Our target is the bacterial ribonuclease VapC: MRFLLDTCVLSELLRAVPAQPVVDWIAAQEEVDLCISVLTVGEIHKGAEKVSDPARRTKIRKWLERDLTERFYGRILPIDIQVARVWGTVQAKAEANGRPMPAIDGLIAATAIAHDLTVVTRNTRDMEISGVSLLNPWTS

Our starting binder is an antibody Fv: VH: QVQLVQSGAEVKKPGASVKVSCKAFGYTFTSLFIHWVRQAPGQGLEWVGWIRPQSGDTKYAQKFQGRVTMTRDTSISTAYMELSRLRSDDTAVYYCARPPTIFNLGALAVWGQGTMVTVSS VL: DIQMTQSPSSVSASVGDRVTIACRASQDVLRVLNWYQQRPGKAPQLLIYAAALLHSGVPSRFSGSGSGTDFTLTINSLQPEDFATYYCQQSLEYPFTFGGGTKLEIK

The two are predicted to dock like this:
Amino acid sequence: MRFLLDTCVLSELLRAVPAQPVVDWIAAQEEVDLCISVLTVGEIHKGAEKVSDPARRTKIRKWLERDLTERFYGRILPIDIQVARVWGTVQAKAEANGRPMPAIDGLIAATAIAHDLTVVTRNTRDMEISGVSLLNPWTS
Amino acid sequence: QVQLVQSGAEVKKPGASVKVSCKAFGYTFTSLFIHWVRQAPGQGLEWVGWIRPQSGDTKYAQKFQGRVTMTRDTSISTAYMELSRLRSDDTAVYYCARPPTIFNLGALAVWGQGTMVTVSS
Amino acid sequence: DIQMTQSPSSVSASVGDRVTIACRASQDVLRVLNWYQQRPGKAPQLLIYAAALLHSGVPSRFSGSGSGTDFTLTINSLQPEDFATYYCQQSLEYPFTFGGGTKLEIK
């Protein structure tokens, strides 16, 4: 089984004192089973750009880019034509049920569906309507 | 059981080259970086560089650039470090090491037993 | 390069004592600071990563703290197997650099 890590999982692991259930869940996995979306790279970069001190912002940005690139080499999934088609299908279903997903959440779910992955996230409710397989390491 | 097993001690003359091997066991060799760290007798630790076994990409400390070459053979789960134009101050124990299986590629969780390289005239 | 300075360079202590080892970085290394134990004739072993997180299998008597430039390793209630040399390491920027080590000797 392969897992698509949502941004909140990576953000948790980068905290000074991460939640122990999340640390334990990650420690139990094989590194090759863990993937991220290009959108997650973008969200992490956005968070780093918001750091107010310029010197600290530069250090954090360079370190995160290096760590993500080195860790997830070959396991950073793009938004390609197949993911876009799945997104259209999933989003139309969500809208027909009166439960539209935010665009990023919809694309994460579509990426996972296209690649037969489980989305690992804290906020499983945001993607439930997509029918994607979900796992919350904070509670499970 | 996860472990790294290194080749045996080497004695070399100045100007020669040495190639140290590091065989990985108990995990997917291509999933994690292999780092090389050396320790001169009675001294501290010095990072030499890393190799990504999946791609063969390398990063070397500037001090070793031009003298070190890191390679791997994925078919036998083995990493190599070759240091050329040896001098007496290259005398050290050379370790291979890899990060933990979670986030922190710069931390070194599993270490080989070390390979003593002695450079003397 | 980021220089890592450890103090003291050596310390003598008895079984049961509490020992604190300091590590100072020449630049801000965030929390990207790791600690290692090296027994004589052995390879180093990871104790702590990300300044304060215990590596799997490391006894709870070891703890780390700090961020930025000033870090500490604390060993509560020393055991005979804790007499070794301890190194800090920054892994924020290349080249990764280690402190000079702190030798913990039995009194």

The site has a hydrophobic patch around target L10, L13 and I26, beside a loop containing R15, A16 and P18. A helical stretch presents R56, K59, W63, R66, E70 and R71, with Y73 just beyond.

Everything here, structures and outcomes alike, is predicted by a model, and experiments might tell a different story. Numbering runs sequentially along each chain. I'll label antibody residues heavy or light, so unlabelled residues are the target's. Each variant is built on the best design so far, which I'll call the template.

Let's begin with heavy R52M/F103W and light V32F. Heavy R52 hydrogen-bonds to the E70 backbone and rests against Y73. Heavy F103, in CDR-H3, contacts L10, L13, I26 and R71, while light V32 meets W63. The variant underperforms in silico, so we set it aside. The new phenylalanine keeps W63, but the methionine has no stable partner and the tryptophan trades I26 and R71 for L14. Either heavy-chain change could be costly.

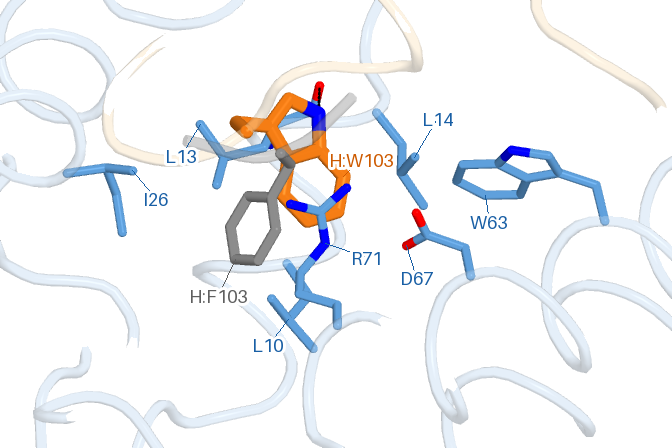
Heavy F103W near L10, L13, L14 and I26, with the old side chain gray, the new one orange and target residues blue. Dashes in these pictures mark polar contacts in a single prediction; the text counts only contacts that most of the models share.

Next is light L53R, in CDR-L2, where the leucine lies against P18. This is a predicted gain and becomes our template. The arginine keeps P18 and hydrogen-bonds to the backbone of L13 and R15. A long hydrogen-bond donor suits exposed backbone carbonyls, which plausibly helps in this setting.

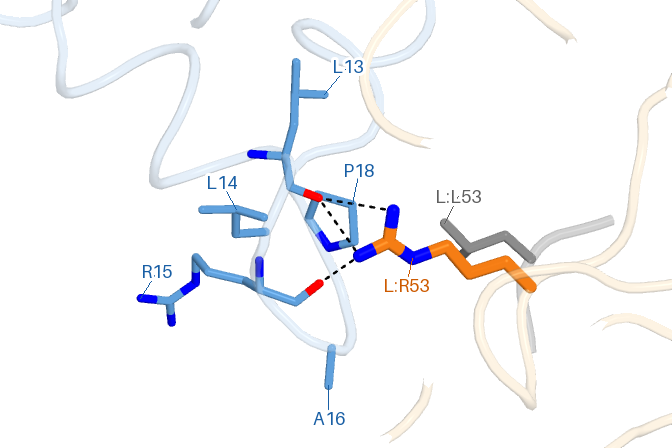
Light L53R beside L13, R15, A16 and P18.

Now consider heavy Q54S/P100G/I102L. The glutamine contacts Y73 and the proline grazes R71. The isoleucine sits against I26, R71 and F72, with a backbone hydrogen bond to E31. This is a better predicted binder, and all three mutations carry forward. The serine largely lets go of Y73, the glycine backbone bonds to R71, and the leucine adds L13 while giving up the E31 bond. Heavy F103 also picks up P18 and V23. Perhaps the loop settles more comfortably into the hydrophobic patch, though we can't credit any one mutation.

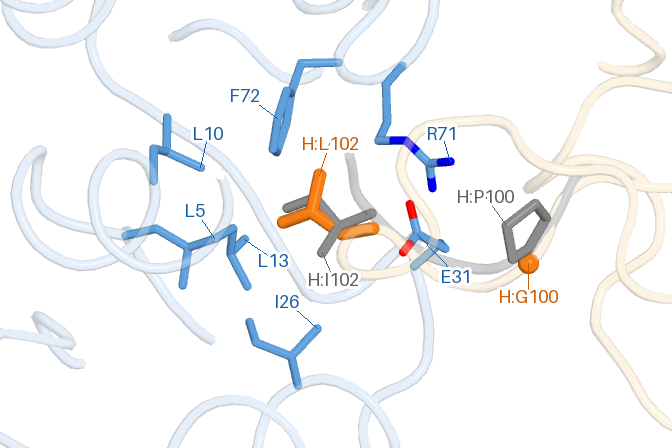
Heavy P100G/I102L with L13, I26, E31, R71 and F72.

What about heavy F33L/T101P/N104R? The phenylalanine touches E70, the threonine touches A27 and bonds through its backbone to R71, and the asparagine has no lasting contact. Predicted binding is about the same, so the template stays. The leucine keeps E70, the proline keeps A27 without the R71 bond, and the arginine finds no partner. That bond may be dispensable, or the effects may cancel.

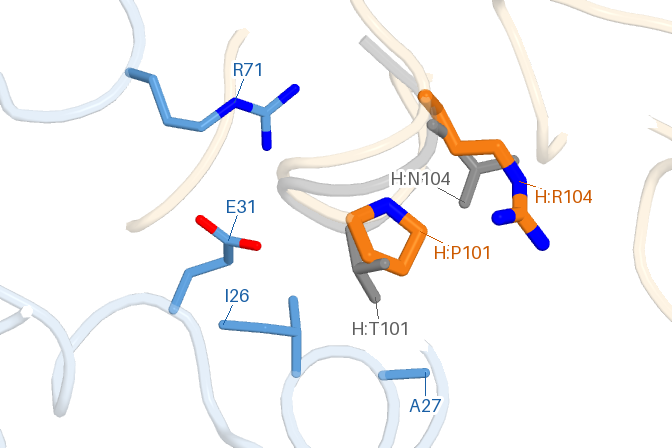
Heavy T101P/N104R near I26, A27, E31 and R71.

Light F96Y changes a CDR-L3 residue that now only brushes R66. The prediction is essentially unchanged, and we keep the phenylalanine. Tyrosine is just as marginal a contact, so its hydroxyl apparently finds nothing useful to do.

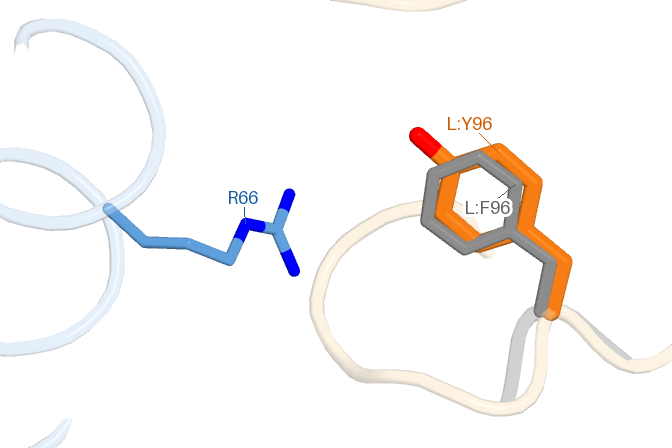
Light F96Y beside R66.

Take heavy G100N/F103Y with light D28W. The glycine bonds to R71, and the phenylalanine nestles among L13, P18, V23 and I26. The aspartate, in CDR-L1, makes a salt bridge with R56 and a backbone hydrogen bond to K59. Here we get a predicted loss. The asparagine drops the R71 bond, the tyrosine shifts to L13 and L14, and the tryptophan lies against R56, K59 and I60 without either polar link. Those missing links could matter, as could a hydroxyl in a greasy patch.

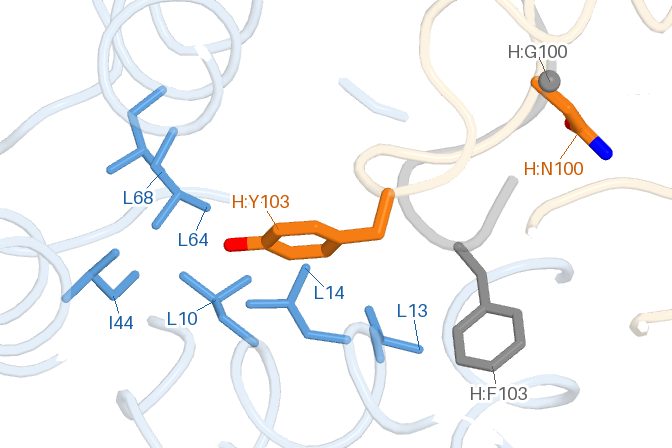
Heavy G100N/F103Y near L10, L13 and L14, with the template laid onto the new pose.

Now we look at heavy F33L alone, replacing the CDR-H1 ring that rests on E70. It ties with the template in silico and isn't kept. Leucine makes the same contact, suggesting that this position doesn't need an aromatic ring.

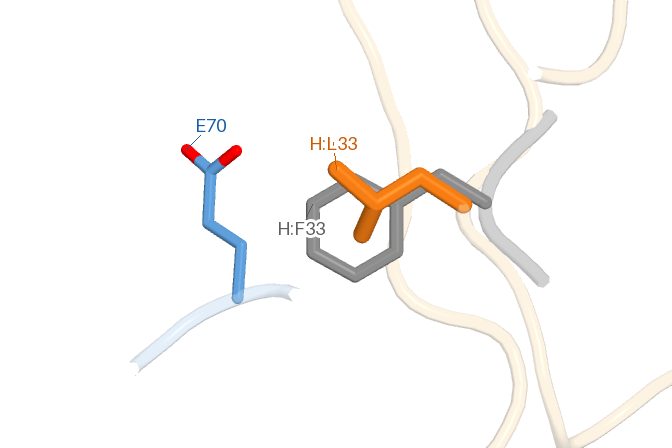
Heavy F33L beside E70.

The next variant combines heavy R52K/L102F with light D28S. The arginine leans on Y73, the leucine contacts L13, I26, R71 and F72, and the aspartate pairs with R56. The predicted loss is large. Lysine still reaches Y73, but the new phenylalanine swaps L13 for L10, and neighboring heavy F103 leaves P18 and V23. The serine holds K59 but has no salt bridge. Crowding in the patch and the missing charge are both reasonable suspects.

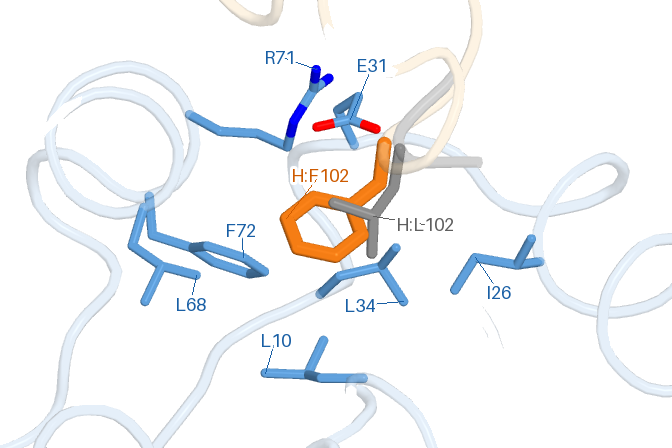
Heavy L102F among L10, I26, R71 and F72.

Let's turn to light V32L/R53S/L92I. The valine and leucine both touch W63, the leucine backbone bonds to R66, and the arginine holds L13, R15 and P18. The result is a draw in silico, leaving the template in place. Both aliphatic replacements preserve their contacts, while the serine merely skims A16. So the arginine's hydrogen bonds aren't indispensable. A new contact between the isoleucine and K59 might compensate, but the contacts don't settle it.

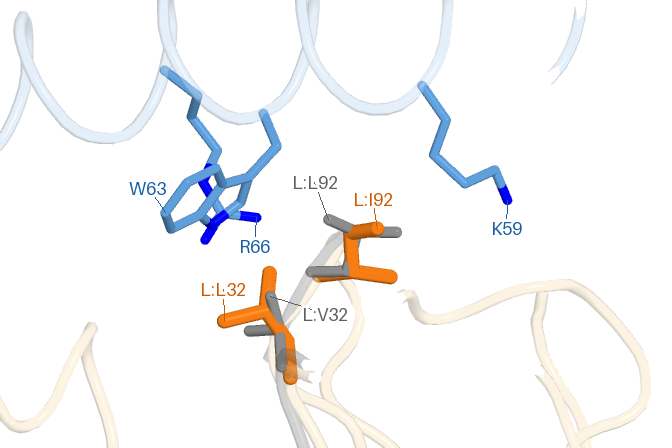
Light V32L/L92I with K59, W63 and R66.

Here are heavy L32K/F103L and light L30Q. Heavy L32 touches E31, heavy F103 occupies the hydrophobic patch, and light L30 lies along R56, K59 and I60. This is a poorer predicted binder. The lysine gains a salt bridge with E31, but the new leucine loses L13 and P18 while reaching A27, and the glutamine loses K59. The bond from heavy G100 to R71 also goes. Those losses may outweigh the added charge pair.

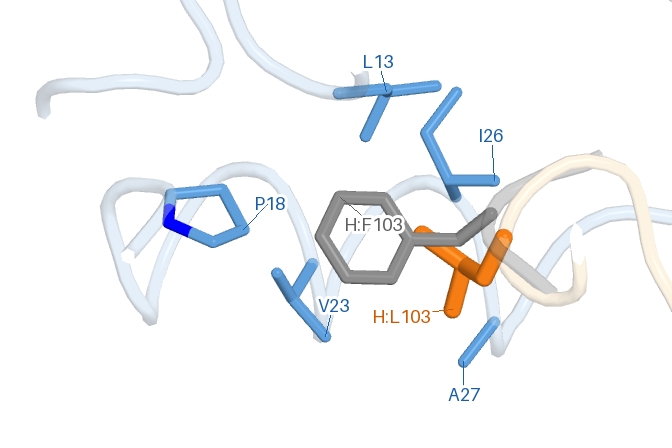
Heavy F103L with L13, P18, V23, I26 and A27.

Now try heavy S31Y/F33K with light R53W. The serine contacts E31, the phenylalanine contacts E70, and the arginine bonds to the backbone of L13 and R15. In silico, this variant underperforms the template. The tyrosine spreads over target E31, V32 and R75, and the lysine forms a salt bridge with E70, but light Y94 loses its hold on that glutamate. The tryptophan covers V17, P18, Q20 and V23 without the backbone bonds. Possibly the new contacts are a poor exchange for the old ones.

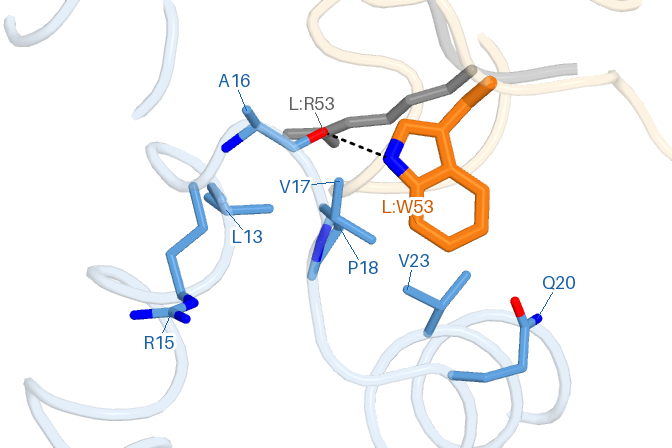
Light R53W near R15, V17, P18, Q20 and V23.

Heavy N104M alters a CDR-H3 residue with no consistent target partner. Predicted binding holds level, and the asparagine stays. Methionine doesn't engage the target either, much like arginine earlier, so this side chain probably contributes little.

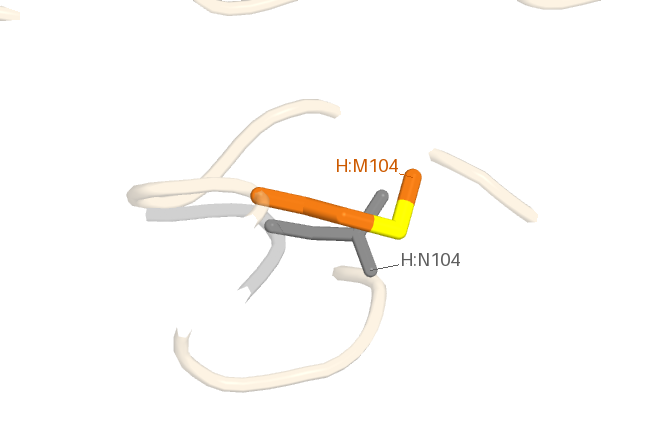
Heavy N104M, with no target residue close enough to draw.

Consider heavy F103N with light S91P/L92H. The phenylalanine contacts L13, P18, V23 and I26. Both light residues bond through their backbones to R66, and the leucine also touches W63. This is a far poorer predicted binder. The model can't place it reliably, so there are no new contacts to read. A small polar residue may suit the patch badly, and proline could distort CDR-L3, but that is conjecture.

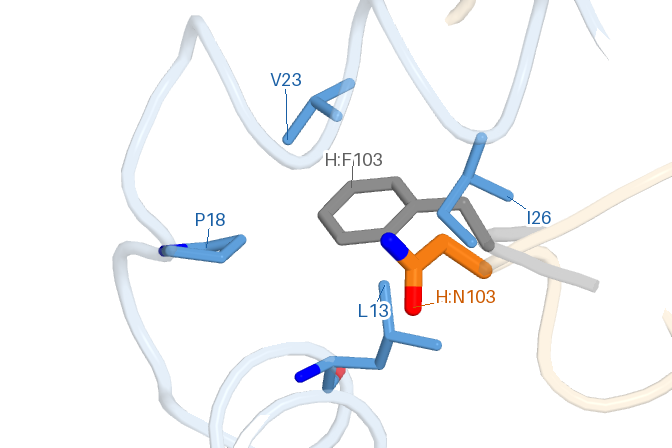
Heavy F103N near L13, P18, V23 and I26, with the variant laid onto the template's pose.

Next come heavy R52I/L105N and light V32F. The arginine rests on Y73, and the leucine and valine both meet W63. We see a large predicted loss. The phenylalanine retains W63, but the isoleucine loses Y73, and the asparagine leaves W63 to hover near D67, E70 and R71. Reduced packing on those two target aromatics is a plausible cause.

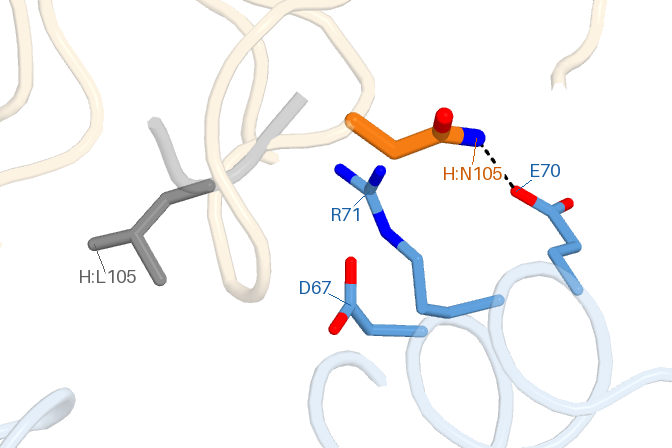
Heavy L105N near D67, E70 and R71, with the template laid onto the new pose.

Now take heavy F33L/T101P with light H55Q. The phenylalanine touches E70, the threonine touches A27 and bonds to R71, and the histidine has no stable contact. This variant outperforms the template in silico and replaces it. The leucine keeps E70, the proline keeps the R71 backbone bond this time, and the glutamine stays unengaged. Elsewhere, heavy F103 exchanges P18 for A27, and light R53 adds a bond to the A16 backbone. A subtle repositioning may help. But the same heavy-chain pair made no difference alongside heavy N104R, and the contacts don't fully explain the contrast.

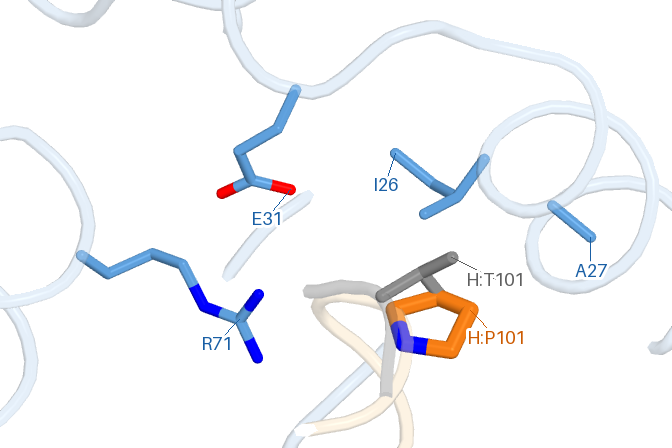
Heavy T101P with I26, A27, E31 and R71.

That is our best design overall, a far better predicted binder than the start, with a confidently modelled interface. It carries heavy F33L/Q54S/P100G/T101P/I102L and light L53R/H55Q.

Here is its sequence: VH: QVQLVQSGAEVKKPGASVKVSCKAFGYTFTSLLIHWVRQAPGQGLEWVGWIRPSSGDTKYAQKFQGRVTMTRDTSISTAYMELSRLRSDDTAVYYCARPGPLFNLGALAVWGQGTMVTVSS VL: DIQMTQSPSSVSASVGDRVTIACRASQDVLRVLNWYQQRPGKAPQLLIYAAARLQSGVPSRFSGSGSGTDFTLTINSLQPEDFATYYCQQSLEYPFTFGGGTKLEIK

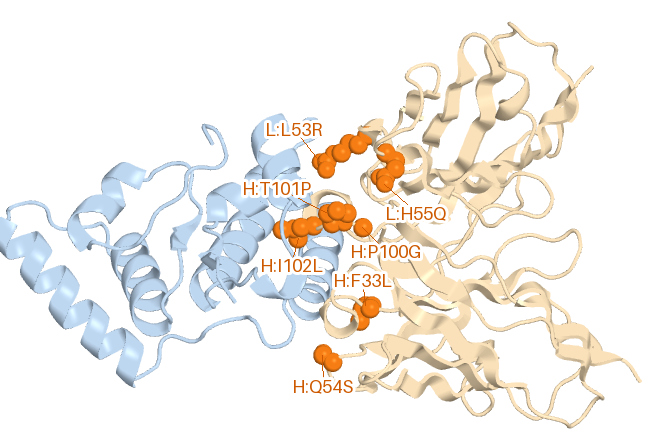
The final complex, with the target pale blue, the binder pale orange and side chains that differ from the start as orange spheres.

So what does VapC want? The predictions favor a hydrophobic CDR-H3 tip, with leucine at heavy 102 and phenylalanine at heavy 103 covering the patch around I26, and the backbone of heavy G100 and P101 bonding to R71. They favor aliphatic side chains around W63, at heavy 105 and light 32 and 92, and they retain heavy R52 against Y73.

Around that core, the favored design pairs light D28 with R56, light E93 with K59, light Y94 with E70, and the backbone of light S91 and L92 with R66. Arginine at light 53 is the only predicted gain traced to a single mutation, although serine is tolerated there in one combination. Leucine at heavy 33, methionine at heavy 104 and tyrosine at light 96 each look neutral.

The warnings come from combined mutations, so hold them loosely. The predictions discourage replacing heavy F103 or R52, removing the charge at light 28, putting phenylalanine at heavy 102 or light 32, and making heavy 105 polar. They favor preserving the hydrophobic core and its existing polar links over adding new salt bridges at their expense.